# Shaping a minibinder against ribosomal protein uL1

Our target was uL1, a protein of the large ribosomal subunit of Thermus thermophilus. The site was a surface of helices and loops, where prolines, glycines and other nonpolar residues lay beside arginines and lysines.

Target sequence: PKHGKRYRALLEKVDPNKIYTIDEAAHLVKELATAKFDETVEVHAKLGIDPRRSDQNVRGTVSLPHGLGKQVRVLAIAKGEKIKEAEEAGADYVGGEEIIQKILDGWMDFDAVVATPDVMGAVGSKLGRILGPRGLLPNPKAGTVGFNIGEIIREIKAGRIEFRNDKTGAIHAPVGKASFPPEKLADNIRAFIRALEAHKPEGAKGTFLRSVYVTTTMGPSVRINPHS

Starting minibinder, 74 residues: DESAKLRFDEEERRSLMRWAYELVDEVEEDGDLDEDEAEWYADMFEYLIEAFRRNGLLDVAENLYAAYLEFKRQ

Structure prediction before any mutation:
């Protein structure tokens, strides 16, 4: 396949046969991020799991020590005293079940949705087919459902991310922005990798982290040693 | 202390029971769930069953588990 001169120049900065340390990769991705906008840094891992087995899926959350470097607009759906708790925790939008109709009418100005369990019946039945395909439907396994709504909101605002393997057994997560100091990127990368290892299914055989790469939005990938 | 996040007061337990009944009714009435929808409902069943077990509502959890098994047969 053909690549432009700019991308080929970036490829020259990456040795395809080298497995970089996390610190080396954190420095290198800053050189690879040449777009006119602040590129997102992501980690991609191929897991030693059988994704067809329900007991071998990897799903969880991790709080990144330095956040993601972007503003996350949080909608909280709650009742009673939990509405005020959500407001005080910094949710961008808060409402009871009445806010469901606003969403049905086309309002989608949020990046994450959290809900208390006592509204989940209405949320699931009325918003499932709208929010589900967008990955916005609240789910306890994603850490977006709970009576502790203020804690959930604060964690998301502070840079908690959800991770979940795809159908091929790979997993992908944002870990910051290319403008982050390399030390902060490295800390976030290590936090994500530790979280993955903590979620290893008991039935998984062999090497759990088969390969791990760090990328920026427009740059080539950099293979890393996850234990460095 | 993840178990502490699954301990609820009496009003919260009643809310979860209402949700559980609604959940069962929805999956029994709607036979056209796609794979992603079915997975979401499965996640809800698993959450509620564990919540009821942790709060000592073992009969409720057992009944909900039976409903979950019927749902999975679809």
């Amino acid at each position: 396949p053909k690549h432009g001169k700019r991308y080929r120049a970036l490829l020259e900065k990456v040795d395809p046969n080298k497995i970089y340390t996390i610190d080396e990769a954190a420095h290198l991705v800053k050189e690879l991020a040449t777009a006119k906008f602040d590129e997102t840094v992501e980690v991609h891992a191929k897991l030693g799991i059988d994704p067809r087995r329900s007991d071998q899926n990897v799903r969880g959350t991790v709080s990144l020590p330095h956040g993601l470097g972007k503003q996350v607009r949080v909608l909280a759906i709650a009742k009673g005293e939990k509405i005020k708790e959500a407001e005080e925790a910094g949710a961008d939008y808060v409402g009871g079940e009445e806010i469901i109709q606003k969403i049905l009418d086309g309002w989608m100005d949020f990046d994450a949705v959290v809900a208390t369990p006592d509204v989940m019946g209405a949320v699931g039945s009325k918003l499932g087919r709208i929010l589900g395909p967008r990955g916005l439907l609240p789910n306890p396994k994603a850490g977006t459902v709970g009576f502790n709504i203020g804690e959930i909101i604060r964690e998301i605002k502070a840079g908690r991310i959800e991770f979940r393997n795809d159908k091929t057994g790979a997993i992908h997560a944002p870990v910051g922005k290319a403008s982050f100091p390399p030390e902060k990127l490295a800390d976030n990368i290590r936090a994500f990798i530790r979280a993955l290892e903590a979620h290893k299914p008991e039935g998984a055989k062999g090497t759990f982290l088969r390969s791990v790469y760090v990328t920026t939005t427009m740059g080539p990938s950099v293979r890393i040693n996850p234990h460095s | 202390d993840e178990s502490a996040k699954l301990r609820f007061d009496e009003e919260e337990r009643r809310s979860l029971m209402r949700w559980a009944y609604e959940l069962v009714d929805e999956v029994e009435e709607d036979g056209d769930l796609d794979e992603d929808e079915a997975e979401w409902y499965a996640d809800m069943f698993e959450y509620l069953i564990e919540a009821f077990r942790r709060n000592g509502l073992l009969d409720v959890a057992e009944n909900l588990y039976a409903a979950y098994l019927e749902f999975k047969r679809q």

The binder presented two helices. The first lay along the target's F147, P117, M120 and S125, while the second met the target's L137 to K141 stretch and reached its R59 and R164.

Every structure here, and every gain or loss in binding, came from computation, with no measurement to confirm it. Each round made changes to the best design so far and was judged against it, so try calling the outcomes as we go.

## The helices and their connecting loop

Round 1 was E37L+W40D. The binder's loop residue E37 had formed a salt bridge with target R129. W40, in the second helix, had rested against the target's M120, G124 and L137 and hydrogen-bonded to its P138 backbone. The pair was predicted to impair binding greatly. The binder shifted, with L37 against target G128 and R129, and D40 pairing with target R59 and R164. Those salt bridges probably could not replace a broad nonpolar ring.

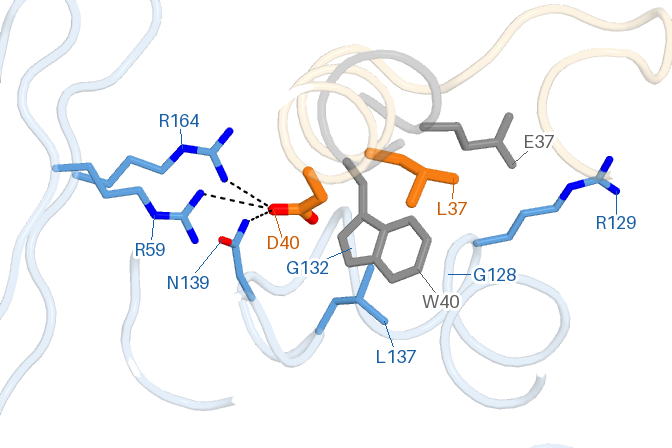
W40D and E37L near target R59, R129, L137 and R164, with old side chains in gray, new ones in orange and target residues in blue. Dashes in these pictures mark polar contacts in a single prediction; a bond that most other predictions lack is treated as absent in the text.

Round 2, again from the start, was E12W+W40L. In the first helix, E12 had touched target F147, while W40 had covered the target's M120 and L137. A large impairment of binding was predicted, and the binder could not be placed reliably. Leucine may have been too small, and its side chain offered no hydrogen bond, but W12 could also have interfered.

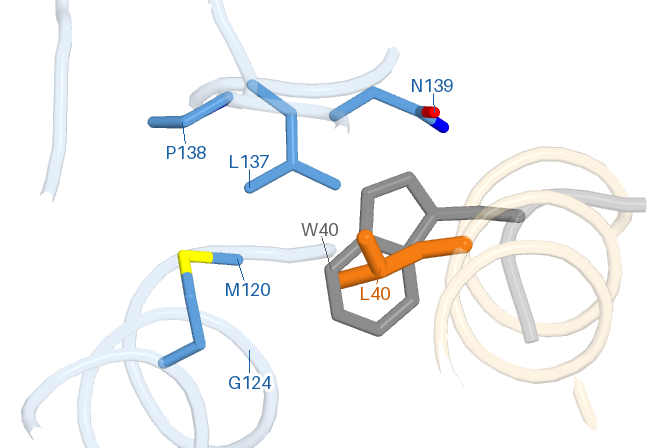
W40L beside target M120, G124, L137 and P138.

In round 3 came S3Y+E12Q. S3, in the binder's N-terminal tail, had no lasting contact, and E12 lay against target F147. This was predicted to improve binding slightly, and both changes were carried forward. Y3 found no regular partner, and Q12 stayed on F147. A neutral amide perhaps suited that aromatic neighbor better than a charge did.

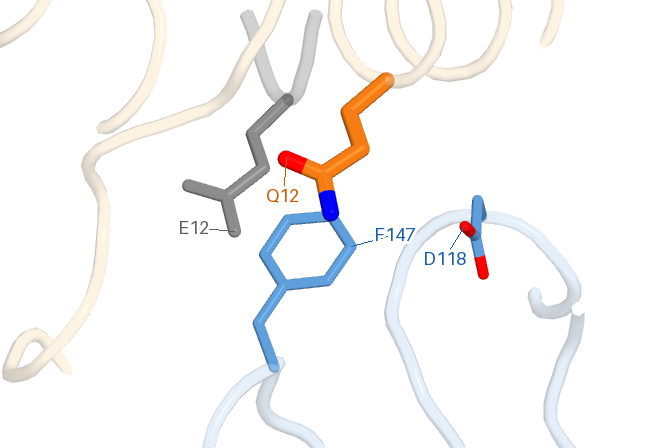
E12Q beside target D118 and F147.

Round 4 brought E2P+M44Y. The tail's E2 had no consistent partner, while M44, in the second helix, met target N139 and P140. The changes were predicted to impair binding. P2 reached target P140, and Y44 engaged the target's M120 and P138 backbone, both of which the binder's W40 lost. The tyrosine seemed to compete with its own neighbor.

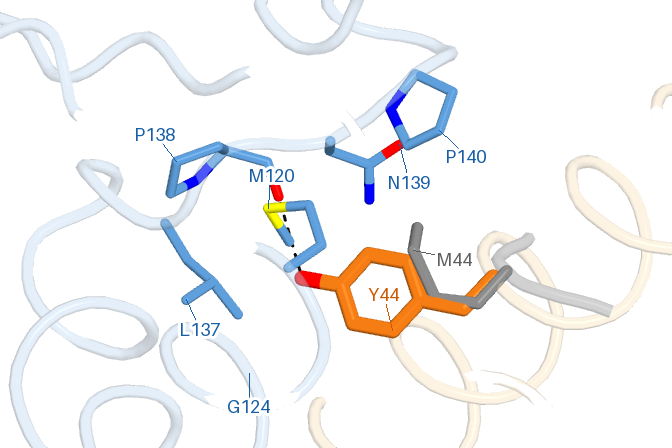
M44Y among target M120, P138, N139 and P140.

Round 5, R7L+E37Y, changed two loop residues that only grazed target F147 and R129, respectively. Binding was predicted to be impaired. L7 remained marginal, although Y37 hydrogen-bonded to the target backbone at G124, G128 and R129. The added contacts did not explain the result.

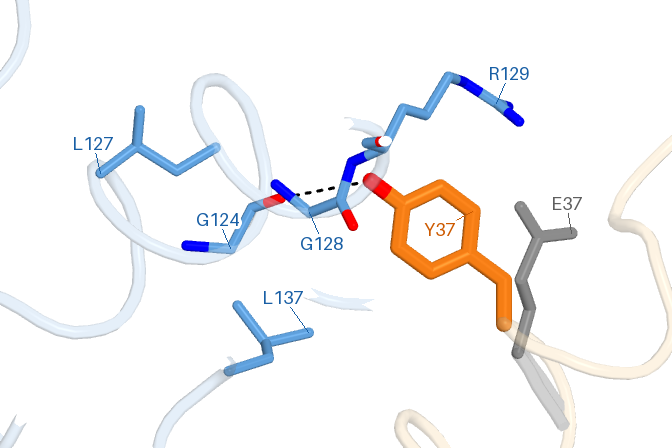
E37Y near target G124, G128 and R129.

Round 6 was E2M+E37N, starting from an unengaged E2 and an E37 that skimmed target R129. The combination was predicted to improve binding and became the best design so far. M2 settled against target P140 and K141, and N37 hydrogen-bonded to the backbone of target G128. A flexible nonpolar chain plausibly suited the proline, and a short amide the exposed backbone, but neither change was tested alone.

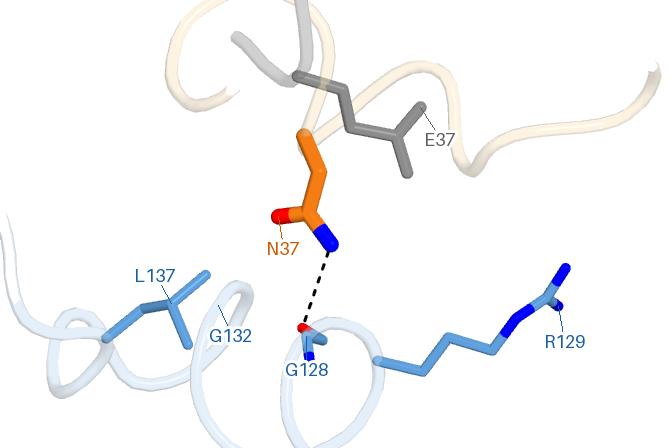
E37N next to target G128 and R129.

## The tail and the acidic side chains

Round 7 combined M2E+E26Q. M2 had lain on target P140 and K141, and E26, in the first helix, on target S125. The prediction was impaired binding. Q26 added a hydrogen bond to the backbone of target G121, but E2 scarcely reached K141, and the binder's K5 and L6 lost contact with target N148 and F147. A looser tail may have outweighed the new bond.

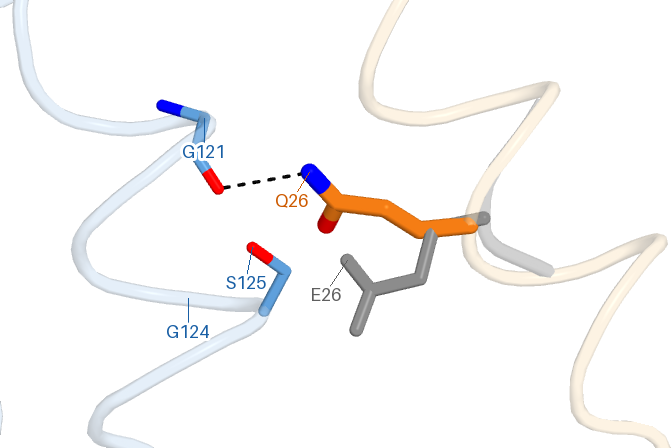
E26Q alongside target G121, G124 and S125.

What about M2E+E39F, in round 8? M2 had the same partners, and E39, in the second helix, formed a salt bridge with target R164. This was predicted to impair binding severely. E2 still touched target P140, but F39 hardly met R164. Losing both the charge pair and the methionine was the likely cost.

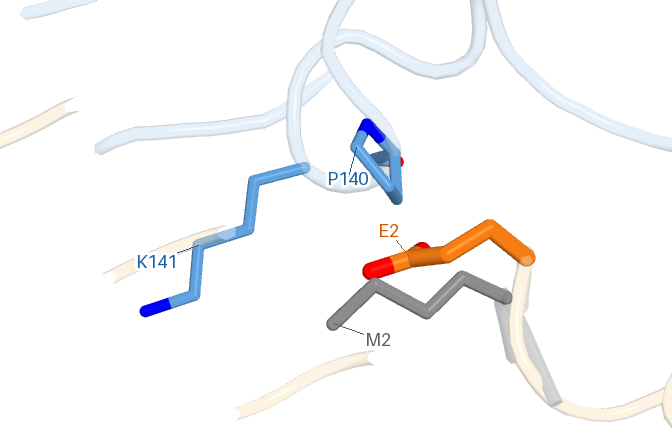
M2E by target P140 and K141.

Round 9 was E26Y+D43H. E26 had touched target S125. D43, in the second helix, had formed salt bridges with target R59 and K141 and a hydrogen bond with target N139. Predicted binding was greatly impaired. H43 kept the hydrogen bond without the salt bridges, and Y26 only brushed S125. A mostly neutral histidine was probably a poor substitute between positive charges.

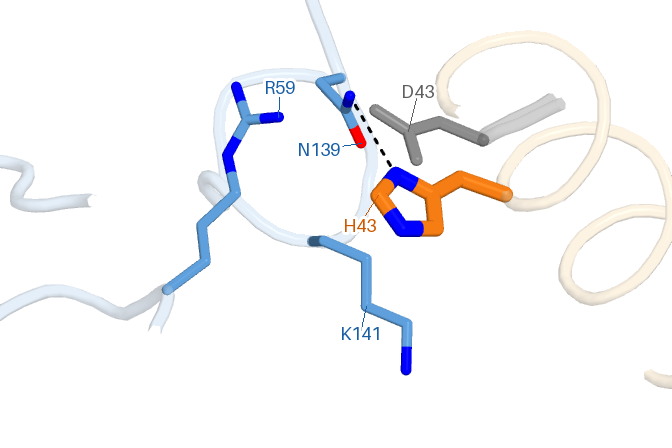
D43H among target R59, N139 and K141.

## The nonpolar face and its borders

Round 10 brought W19L+W40D. In the first helix, W19 had spanned target P117, M120, P140 and V145, while W40 covered the adjoining target surface around G124 and L137. Replacing both was predicted to impair binding heavily, and no dependable arrangement emerged. Presumably too much nonpolar surface had gone.

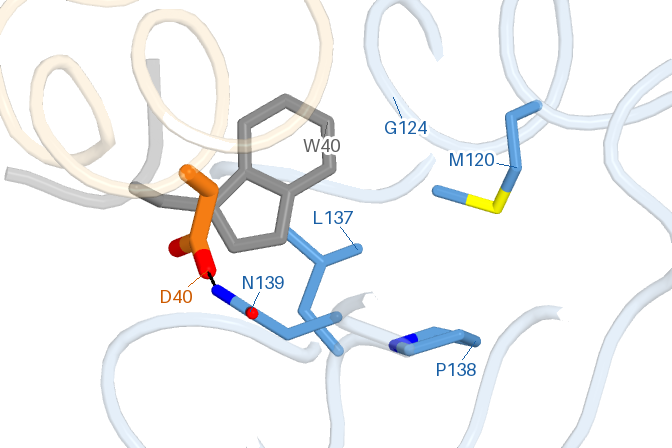
W40D with target M120, G124, L137 and P138.

In round 11, M2Y+L16W changed the tail's contact with target P140 and K141 and the first helix's contact with target P117 and F147. The computed result was a large impairment of binding. W16 kept leucine's partners, and Y2 hydrogen-bonded to the backbone of target R59, but the binder's L6 and S15 left F147. The bulkier rings may have displaced their neighbors.

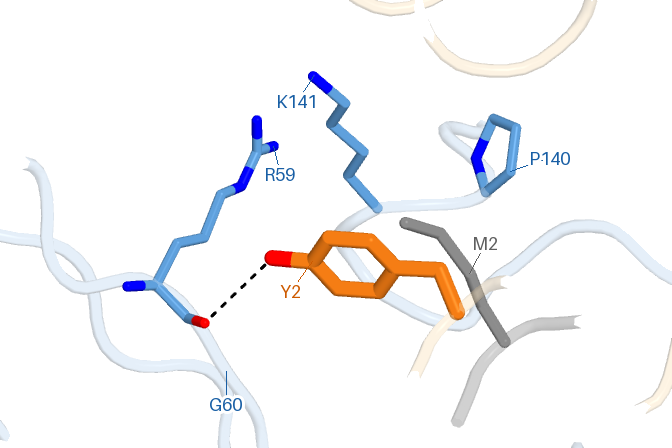
M2Y near target R59, P140 and K141.

Round 12 was M2E+E39R, replacing the methionine on target P140 and K141 and the acid paired with target R164. It was predicted to impair binding sharply. E2 had no stable partner, and R39 merely grazed target N57. Repulsion from R164 plausibly added to the loss of tail contacts.

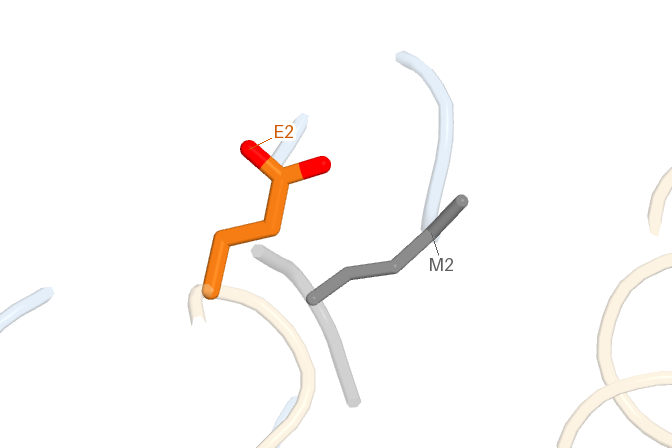
M2E, with the old binder laid onto the new pose and no target residue near enough to draw.

Round 13 changed the first helix with W19D+E26Y. W19 had covered the target's P117 and M120 patch, and E26 had met its S125. Binding was predicted to be greatly impaired, and the model was too uncertain to show new contacts. A small charged residue would be expected to fit that nonpolar patch badly, though Y26 may have contributed.

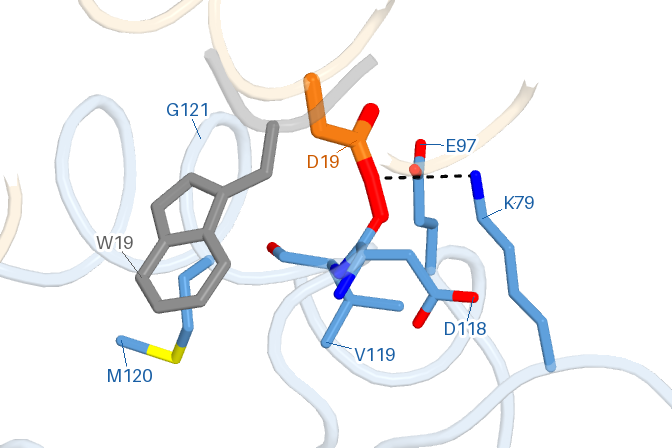
W19D near target D118, M120 and G121, with the old binder laid onto the new pose.

Round 14 changed the second helix with M44L+Y47L. Both residues had leaned on target P140, and M44 also on target N139. The two leucines were predicted to impair binding severely, leaving no trustworthy placement. Being nonpolar was apparently insufficient: the proline may have needed methionine's flexibility, tyrosine's flat ring, or both.

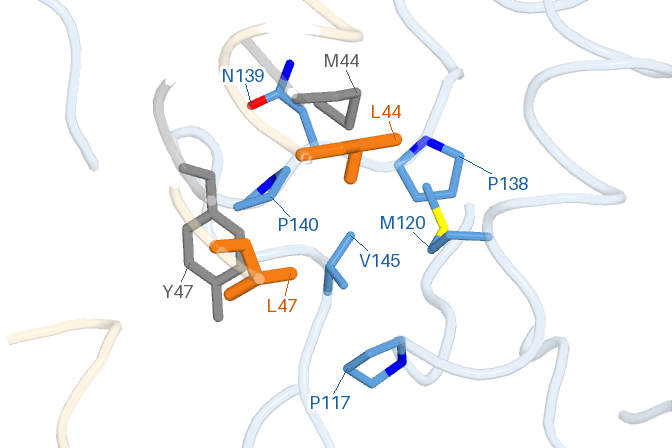
M44L and Y47L around target M120, N139 and P140.

## Around the target's F147 and K141

Round 15 was K5R+Q12F. The tail's K5 had touched target N148 and paired with target E151, and Q12 had rested on target F147. A large impairment of binding was predicted. R5 kept lysine's partners and F12 added target D118, but the binder's S15 lost F147 and its L16 lost target P117. The new ring perhaps crowded the first helix.

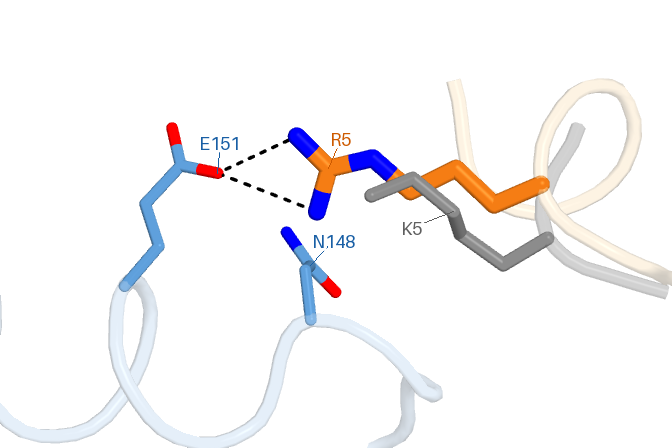
K5R beside target N148 and E151, with the old binder laid onto the new pose.

Round 16 combined Y41H+D43W in the second helix. Y41 had lightly touched target G124, while D43 had bridged target R59 and K141. These changes were predicted to impair binding greatly. H41 made no persistent contact, and W43 spread over target R59 and N139 to K141 without the salt bridges or hydrogen bond. As in round 9, this suggested that a ring could not stand in for the charge.

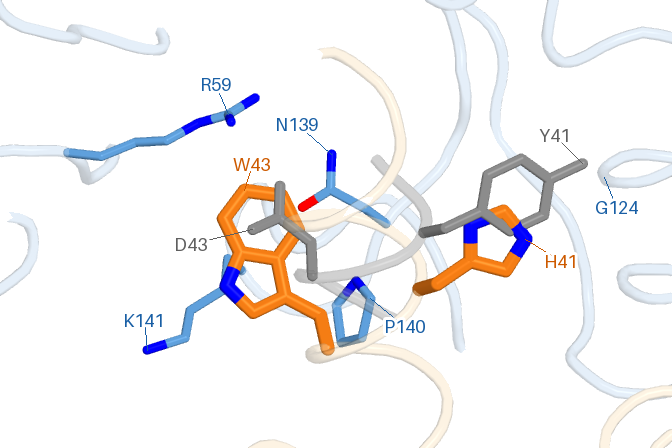
D43W and Y41H near target R59, G124, N139 and K141.

Round 17 brought S15V+Y21R in the first helix. S15 had touched target D118 and F147, and Y21 had no regular target partner. The pair was predicted to improve binding, and both were kept. V15 retained serine's contacts and added target P117, while R21 stayed unengaged. The binder's F8 gained F147, although some other tail contacts were lost. A compact nonpolar side chain probably fitted this patch better, but an indirect effect of R21 could not be excluded.

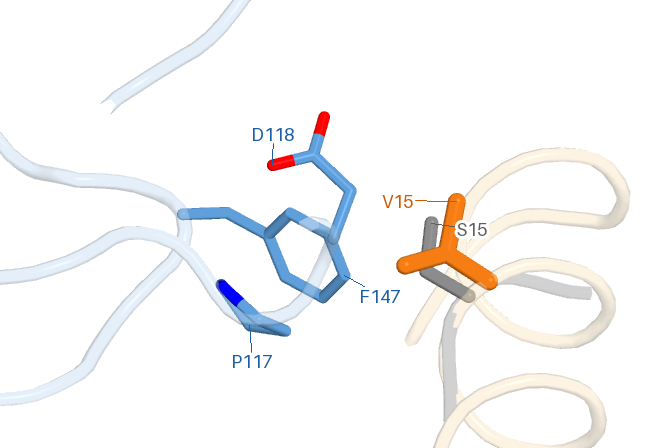
S15V against target P117, D118 and F147.

## The interface as a whole

The best design overall came from round 17 and carried E2M+S3Y+E12Q+S15V+Y21R+E37N. Together, these changes were predicted to improve binding greatly over the start, with a confidently modelled interface.

Final sequence: DMYAKLRFDEEQRRVLMRWARELVDEVEEDGDLDEDNAEWYADMFEYLIEAFRRNGLLDVAENLYAAYLEFKRQ

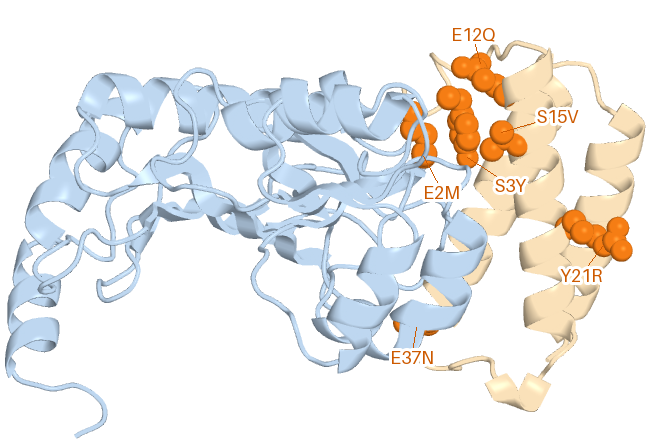
The final complex, with the target in pale blue, the binder in pale orange and side chains that differ from the start as orange spheres.

So what did this target want? Changes always came in pairs, so preferences at single positions remained inferences. The predictions favored large aromatic side chains at binder positions 19 and 40, covering the target's P117, M120 and L137, with the binder's M44 and Y47 against target P140. Beside that core they favored acids, with binder D43 between target R59 and K141, and binder E39 facing target R164.

Around target F147, they favored moderate size, as in the binder's Q12, V15 and L16. At the binder's edges, they favored methionine at 2, lysine at 5 opposite target E151, glutamate at 26, and a short amide at 37 for the backbone of target G128.

They argued against shrinking or charging the binder's W19 and W40, removing the acids that faced the target's arginines, and putting bulky rings at binder positions 12, 16, 37 or 44, even where those rings made new contacts.